Interviewer: The target is an NAD-binding protein from Staphylococcus, possibly just one domain of it: MSVGEVGSGSVVKLANQIIVNTNIAALSEAVVLAKKFNIDLEAMYQAIKGGLAGSTVMDAKFPKMIAEDYQPGGTLNINLKDLKNVTSTADTVGLTLPVANQIKEIYKSEVAQGNGLNDHSGIIKYFENINNM

The starting design is this minibinder: SAAEFERLKKRATRLFSAAQQKLEREAEENNLFFLFSSSSSGSGGGNSPEAQRLRRIAREIADGFVPSLRAARQGDLEPMRAQAQALRDFIAQ

The two are predicted to dock like this:
């Protein structure tokens, strides 16, 4: 029996979840920065969505951050579960994933605060809370 | 009024979320949904013509919705009412 062997489709899903969840967290942090400087968030979206920062993640999540409405969607519990699967799989093959590990700890912290049922975009509350916003 | 703004914003944002869910179901039907769930059908081309269409539609929906939030915050609710109707029409397709 092959222990730790994962099919190609499952590895692609794990790789995808690193990128998706990192993008949501990075977007959240960028929005907090923009809020602190009183940036027009709607104008910011228009300015960056077409460039290298743009993604399907941005199109789905930035509007909810602007609206400040975090009804799920998919939940933060799902984000954390996926990131735990990423890091667990990496451990079985001796692979070090610093970005995934750091992002996992951010999602874990927000879930531990009791916000695990918020939409994925609700990870922004972690960044707001540590900055007293 | 502030109460009217909040009710409309909540309704329009829920319609936005429902429109995104419709796109997710269409992605699953084209075997792209495995990126968000353990769909039973599996496998998909991330850059297929259908994937490109779904990404374009997601952008168009955000492009309509985001300016309506700005207008509503500035006191003009009509763009958001129009956007809510457009989202309802899209969901009904």
């Amino acid at each position: 029996m092959s222990v730790g062997e994962v099919g190609s489709g499952s590895v692609v899903k794990l790789a995808n979840q690193i990128i998706v969840n990192t993008n949501i967290a990075a977007l959240s942090e960028a929005v907090v920065l923009a809020k602190k400087f009183n940036i027009d968030l709607e104008a910011m979206y228009q300015a960056i969505k077409g460039g290298l920062a743009g993604s399907t993640v941005m199109d789905a999540k930035f509007p909810k951050m602007i609206a400040e409405d975090y009804q799920p969607g998919g939940t933060l519990n799902i984000n954390l579960k996926d990131l735990k699967n990423v890091t667990s799989t990496a451990d079985t093959v001796g692979l070090t994933l610093p970005v995934a590990n750091q992002i996992k700890e951010i999602y874990k912290s927000e879930v531990a605060q009791g916000n695990g049922l918020n939409d994925h975009s609700g990870i922004i509350k972690y960044f707001e809370n540590i900055n007293n916003m | 009024s502030a109460a009217e703004f909040e009710r409309l914003k909540k309704r329009a944002t829920r319609l936005f979320s429902a429109a995104q869910q419709k796109l997710e179901r269409e992605a699953e039907e084209n075997n792209l949904f495995f990126l968000f769930s353990s769909s039973s059908s599996g496998s998909g081309g991330g850059n297929s013509p259908e994937a490109q269409r779904l990404r374009r539609i997601a952008r168009e929906i955000a492009d309509g919705f985001v300016p309506s939030l700005r207008a509503a915050r500035q006191g003009d609710l009509e763009p958001m009412r129009a956007q809510a109707q457009a989202l309802r029409d899209f969901i009904a397709q």

How does it sit?

Designer: On two helices. From the first, Phe16 rests against the target's Ala60, Pro63 and Lys64. From the second, Val66 and Leu69 make nonpolar contacts, while Arg59, Asp63, Arg70 and Arg73 pair with opposite charges on the target. All structures and outcomes here are model predictions, untested by experiment.

Interviewer: What does valine in place of the binder's Thr13 do?

Designer: The mutant outperforms the start in silico and becomes the parent, the design that further swaps build on. Thr13 touches the target's Ala67 and Asp69, whereas valine touches Lys64 and Asp69. Trading a hydroxyl for a methyl plausibly suits the hydrocarbon stem of that lysine. Nearby, binder Lys10 and Arg14 gain hydrogen bonds to target Gln71.

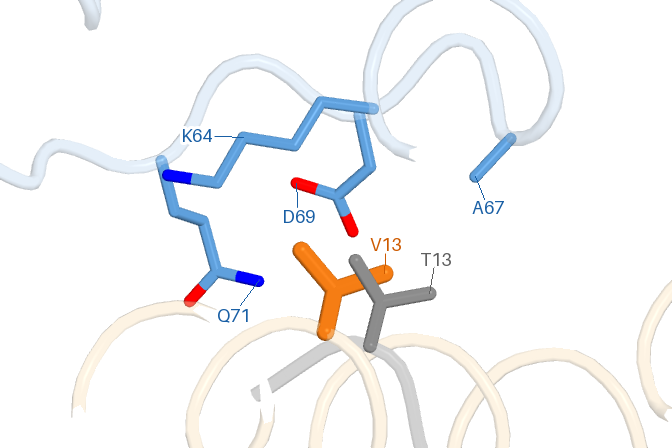
Valine in place of Thr13 near target Lys64, Ala67 and Asp69, with the old side chain gray, the new one orange and target residues blue. Only one of the repeated predictions is pictured each time, with dashes for its possible hydrogen bonds; the discussion ignores those that don't recur across predictions.

Interviewer: And lysine in place of Val13?

Designer: It underperforms badly in silico. Lysine hydrogen-bonds to the target's Ala67 backbone, but the binder shifts and loses its bonds to target Gln71. The long chain may not fit the original seating.

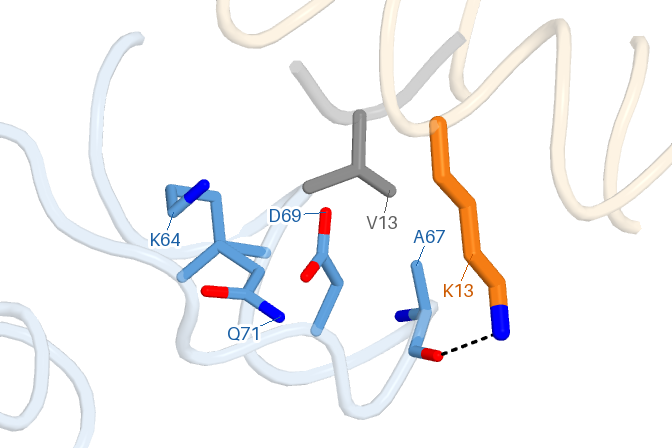
Lysine in place of Val13, with target Lys64, Ala67, Asp69 and Gln71.

Interviewer: What about tyrosine in place of Val13, with histidines in place of Arg59 and Arg70?

Designer: That mutant heavily underperforms in silico, with no reliable placement on the target. Both arginines form salt bridges in the parent, which mostly neutral histidine would struggle to keep, but no single swap can be blamed from this mutant.

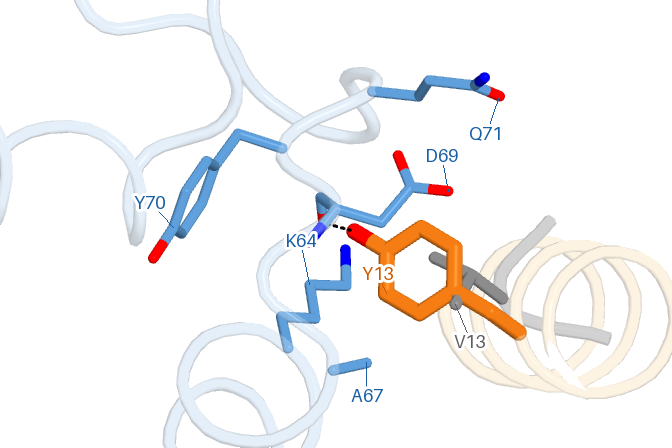
Tyrosine in place of Val13, with target Lys64, Asp69 and Gln71.

Interviewer: Take valine in place of Phe16, aspartate in place of Phe36 and phenylalanine in place of Arg73.

Designer: Together they underperform by a wide margin in silico, and the binding position is uncertain. Shrinking Phe16 could leave a gap over target Pro63, and phenylalanine cannot reproduce Arg73's salt bridge to target Glu42. Phe36 has no stable contact to lose.

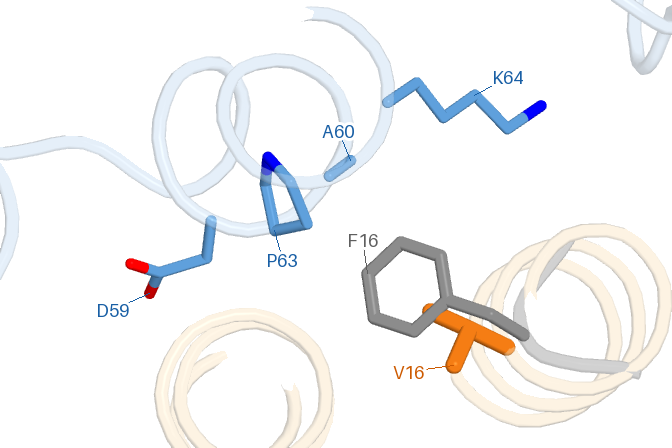
Valine in place of Phe16, overlaid on the parent's pose, with target Ala60, Pro63 and Lys64.

Interviewer: And tyrosine in place of Val13 by itself?

Designer: Alone, it underperforms severely in silico. It keeps valine's partners and adds hydrogen bonds to the target backbone at Asp69 and Gln71, while binder Lys10 loses its bond to Gln71. The contacts don't explain so large a drop, though, as with lysine, size may matter.

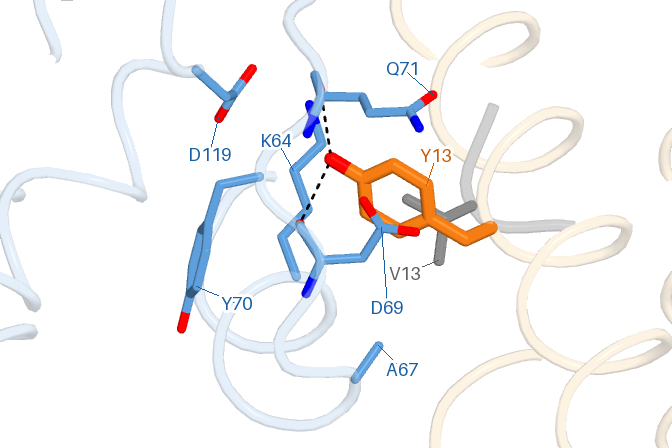
Tyrosine in place of Val13, with target Lys64, Asp69, Tyr70 and Gln71.

Interviewer: How does phenylalanine in place of Arg59 fare?

Designer: It underperforms the parent in silico. Arginine forms a salt bridge with the target's Asp59 and a hydrogen bond to its Lys49 backbone. The ring only leans on Lys49, so the lost polar bonds are the likely cost.

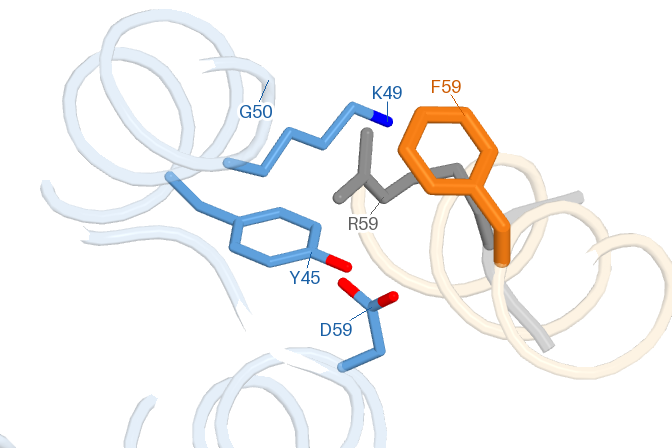
Phenylalanine in place of Arg59, with target Lys49 and Asp59.

Interviewer: Tyrosine in place of Phe16?

Designer: In silico, this mutant underperforms. The added hydroxyl bonds to the target's Asp59 backbone, but the ring loses contact with target Ala60. Accommodating a polar tip may disturb the ring's fit.

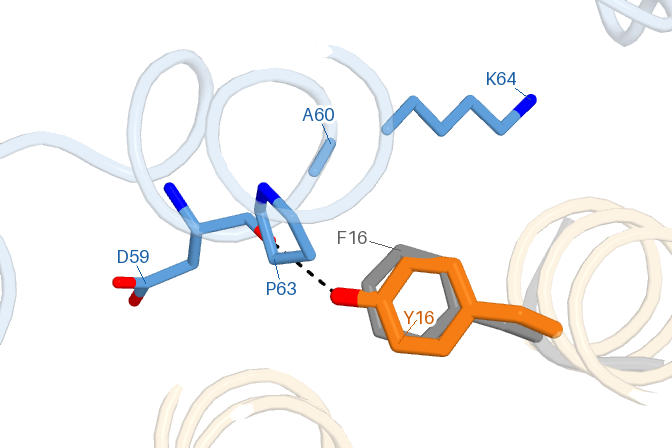
Tyrosine in place of Phe16, with target Asp59, Ala60, Pro63 and Lys64.

Interviewer: What happens with glutamate in place of Ser40, in the loop?

Designer: It outperforms in silico and is carried forward as the parent. Neither residue holds a lasting contact with the target, so any effect is probably indirect. Elsewhere in the loop, Phe33 now meets target Val12, and Leu35 meets target Thr56 and Val57, although binder Arg73 loses its salt bridge to target Glu42.

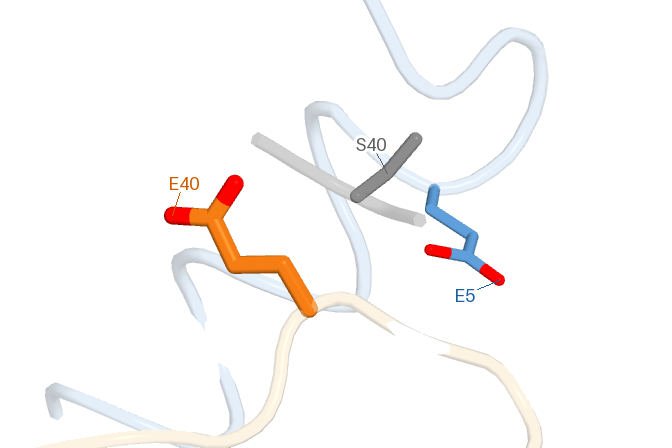
Glutamate in place of Ser40, with the old binder overlaid on the new pose and target Glu5 drawn.

Interviewer: Now aspartate in place of Val13, leucine in place of Glu40 and histidine in place of Ala62.

Designer: The combination greatly underperforms in silico and finds no dependable pose. Aspartate could repel target Asp69, and histidine could crowd target Tyr45 and Asp59, where alanine nestles. Their effects can't be separated from the loop swap.

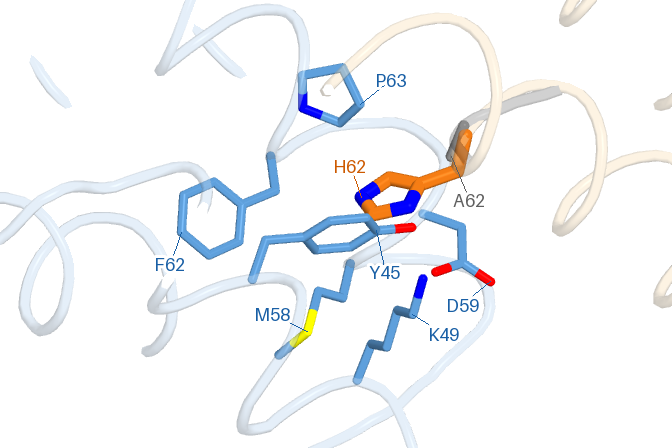
Histidine in place of Ala62, overlaid on the parent's pose, with target Tyr45 and Asp59.

Interviewer: Leucine in place of Ser38, glutamate in place of Arg55 and tyrosine in place of Arg73?

Designer: This mutant also underperforms badly in silico, with its placement unresolved. In the parent, Ser38 and Arg55 only graze the target, while Arg73 bonds to the backbone of target Ile66. Losing that bond or reducing the binder's positive charge might contribute.

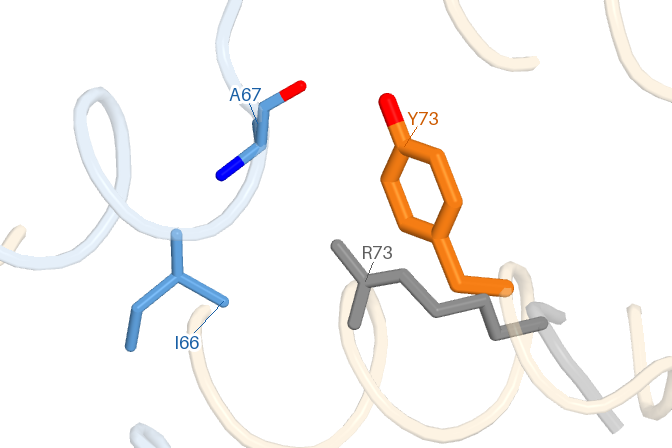
Tyrosine in place of Arg73, overlaid on the parent's pose, with target Ile66 and Ala67.

Interviewer: What about leucine in place of Val66?

Designer: It underperforms sharply in silico. Leucine touches the same target residues, Glu42, Tyr45, Pro63 and Ile66, but the loop contacts rearrange and binder Lys9 stops resting on target Ala67. I infer a snug site with little room for another carbon.

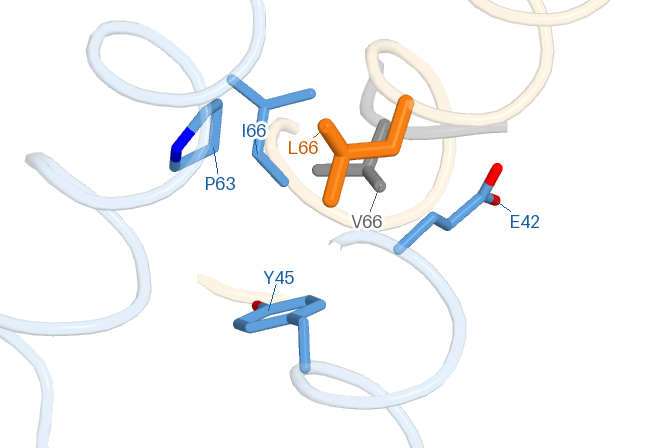
Leucine in place of Val66, with target Glu42, Tyr45, Pro63 and Ile66.

Interviewer: And methionine in place of Phe65?

Designer: The swap underperforms in silico. Both side chains lie against target Pro63, though a flexible chain may cover proline less well than a flat ring. Binder Val13 also loses target Lys64, and the loop changes partners.

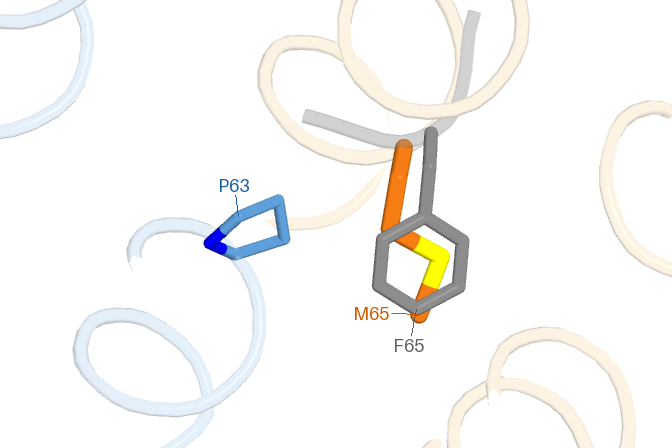
Methionine in place of Phe65, with target Pro63.

Interviewer: How does tyrosine in place of Phe16 do on this parent, which has Glu40?

Designer: Here it underperforms by a large margin in silico. The hydroxyl again finds the target's Asp59 backbone. This time the ring keeps target Ala60 but loses Lys64, as does binder Val13. On both parents, the extra bond comes with less complete packing.

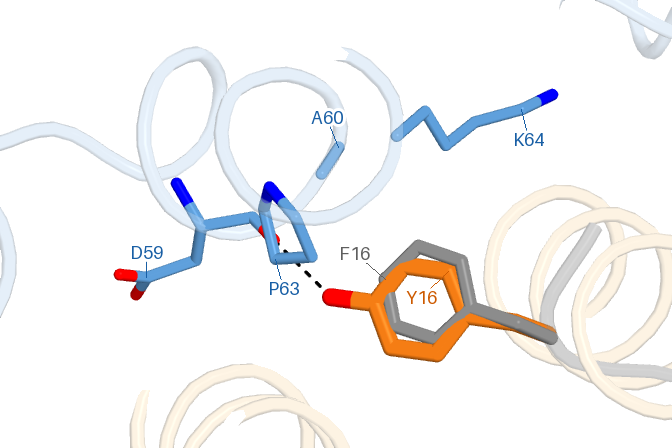
Tyrosine in place of Phe16 on the Glu40 parent, with target Asp59, Ala60, Pro63 and Lys64.

Interviewer: Isoleucine in place of Phe65?

Designer: In silico it underperforms drastically. Contact with target Pro63 survives, but the binder moves and Lys10 loses its bond to target Gln71. Branching near the backbone may suit this helical position poorly.

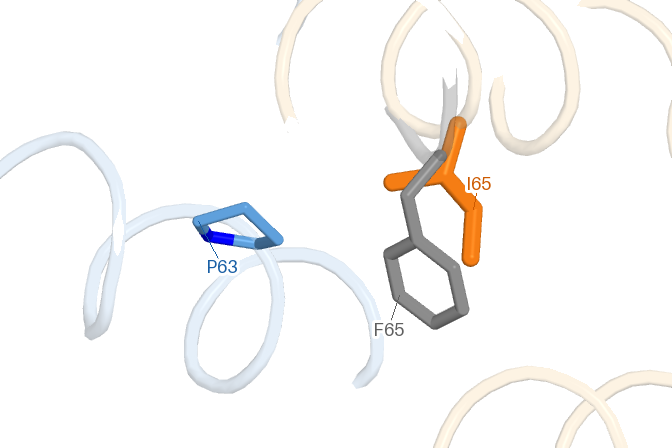
Isoleucine in place of Phe65, with target Pro63.

Interviewer: Consider serine in place of Gln21, glutamine in place of Arg55 and aspartate in place of Arg59.

Designer: The mutant strongly underperforms in silico. Serine gives up Gln21's contact with target Gly73, while Gln55 gains a hydrogen bond to target Thr56. The binder's new aspartate sits near the target's Asp59, turning a salt bridge into a meeting of like charges. That is the likeliest culprit, though it isn't isolated.

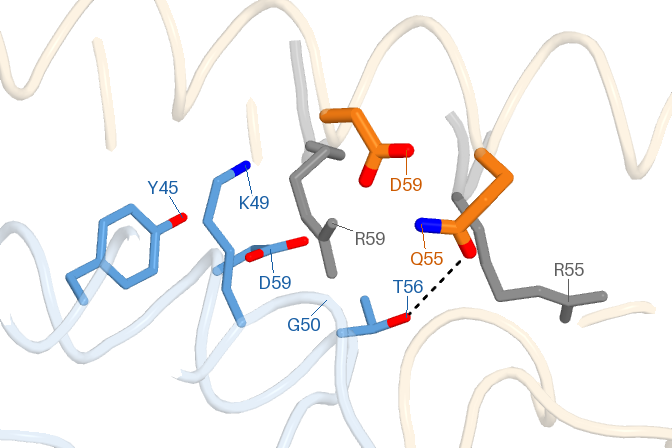
Aspartate in place of Arg59 and glutamine in place of Arg55, with target Lys49, Thr56 and Asp59.

Interviewer: Methionine in place of Phe16, phenylalanine in place of Gln20 and tyrosine in place of Arg59?

Designer: These swaps jointly underperform in silico. Met16 loses target Ala60, while Phe20 keeps glutamine's contact there and also reaches target Asp59. Tyr59 lacks arginine's salt bridge and backbone bond, echoing phenylalanine at that position, but the blame may be shared.

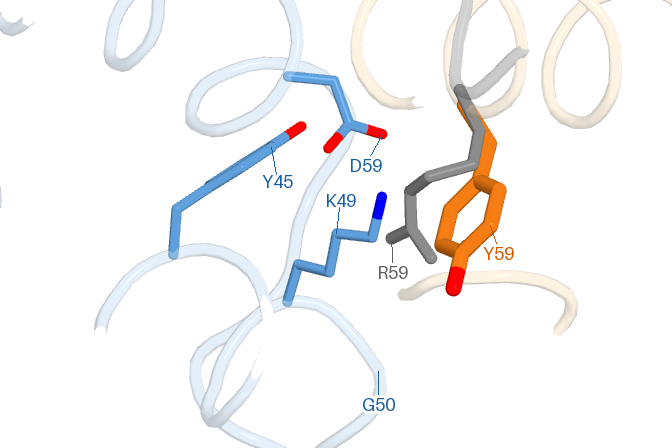
Tyrosine in place of Arg59, with target Lys49 and Asp59.

Interviewer: And phenylalanine in place of Gln20, aspartate in place of Gly45 and methionine in place of Phe65?

Designer: This mutant outperforms the parent in silico, and all three swaps are kept. Phe20 offers target Ala60 a nonpolar face, Met65 stays on target Pro63, and position 45 still has no settled contact. Binder Leu69 gains target Pro63, and the salt bridge to target Glu42 passes from Arg70 to Arg73. Since Met65 alone underperforms, context seems to matter, and no one swap earns the credit.

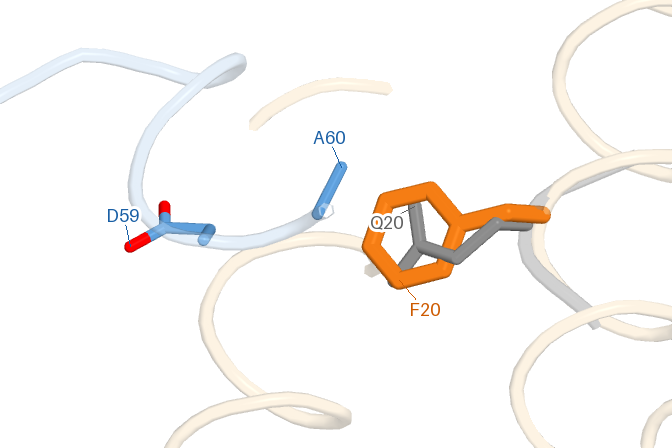
Phenylalanine in place of Gln20, with target Asp59 and Ala60.

Interviewer: Which design comes out best overall?

Designer: That last mutant, carrying Val13, Phe20, Glu40, Asp45 and Met65. It far outperforms the start in silico, and its interface is predicted with confidence: SAAEFERLKKRAVRLFSAAFQKLEREAEENNLFFLFSSSESGSGDGNSPEAQRLRRIAREIADGMVPSLRAARQGDLEPMRAQAQALRDFIAQ

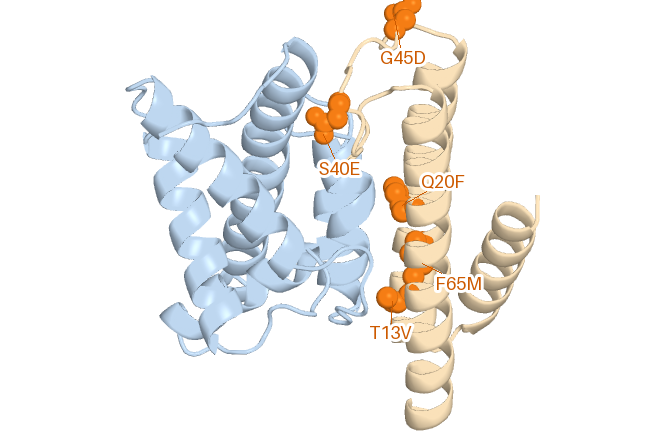
The final complex, with the target pale blue, the binder pale orange and side chains that differ from the start as orange spheres.

Interviewer: So what does this target want from a binder?

Designer: The predictions favor closely fitted nonpolar side chains around the target's Ala60, Pro63, Lys64 and Ile66. On the binder, that means phenylalanine at 16 and compact valines at 13 and 66, supported by Ala62 and Leu69. Position 65 prefers phenylalanine among single swaps, with methionine succeeding only alongside Phe20 and Asp45.

Around that core, they favor complementary charges, most clearly binder Arg59 facing target Asp59. The best design also pairs its Asp63, Arg70 and Arg73 with target Lys49, Asp40 and Glu42, respectively. Its nonpolar loop, Phe33 through Phe36, adds packing, and Glu40 appears to help indirectly.

They disfavor long or bulky residues at 13, leucine at 66, isoleucine at 65, a hydroxyl on the ring at 16, and aromatic or acidic replacements at 59. An added hydrogen bond is not enough if the surrounding fit suffers.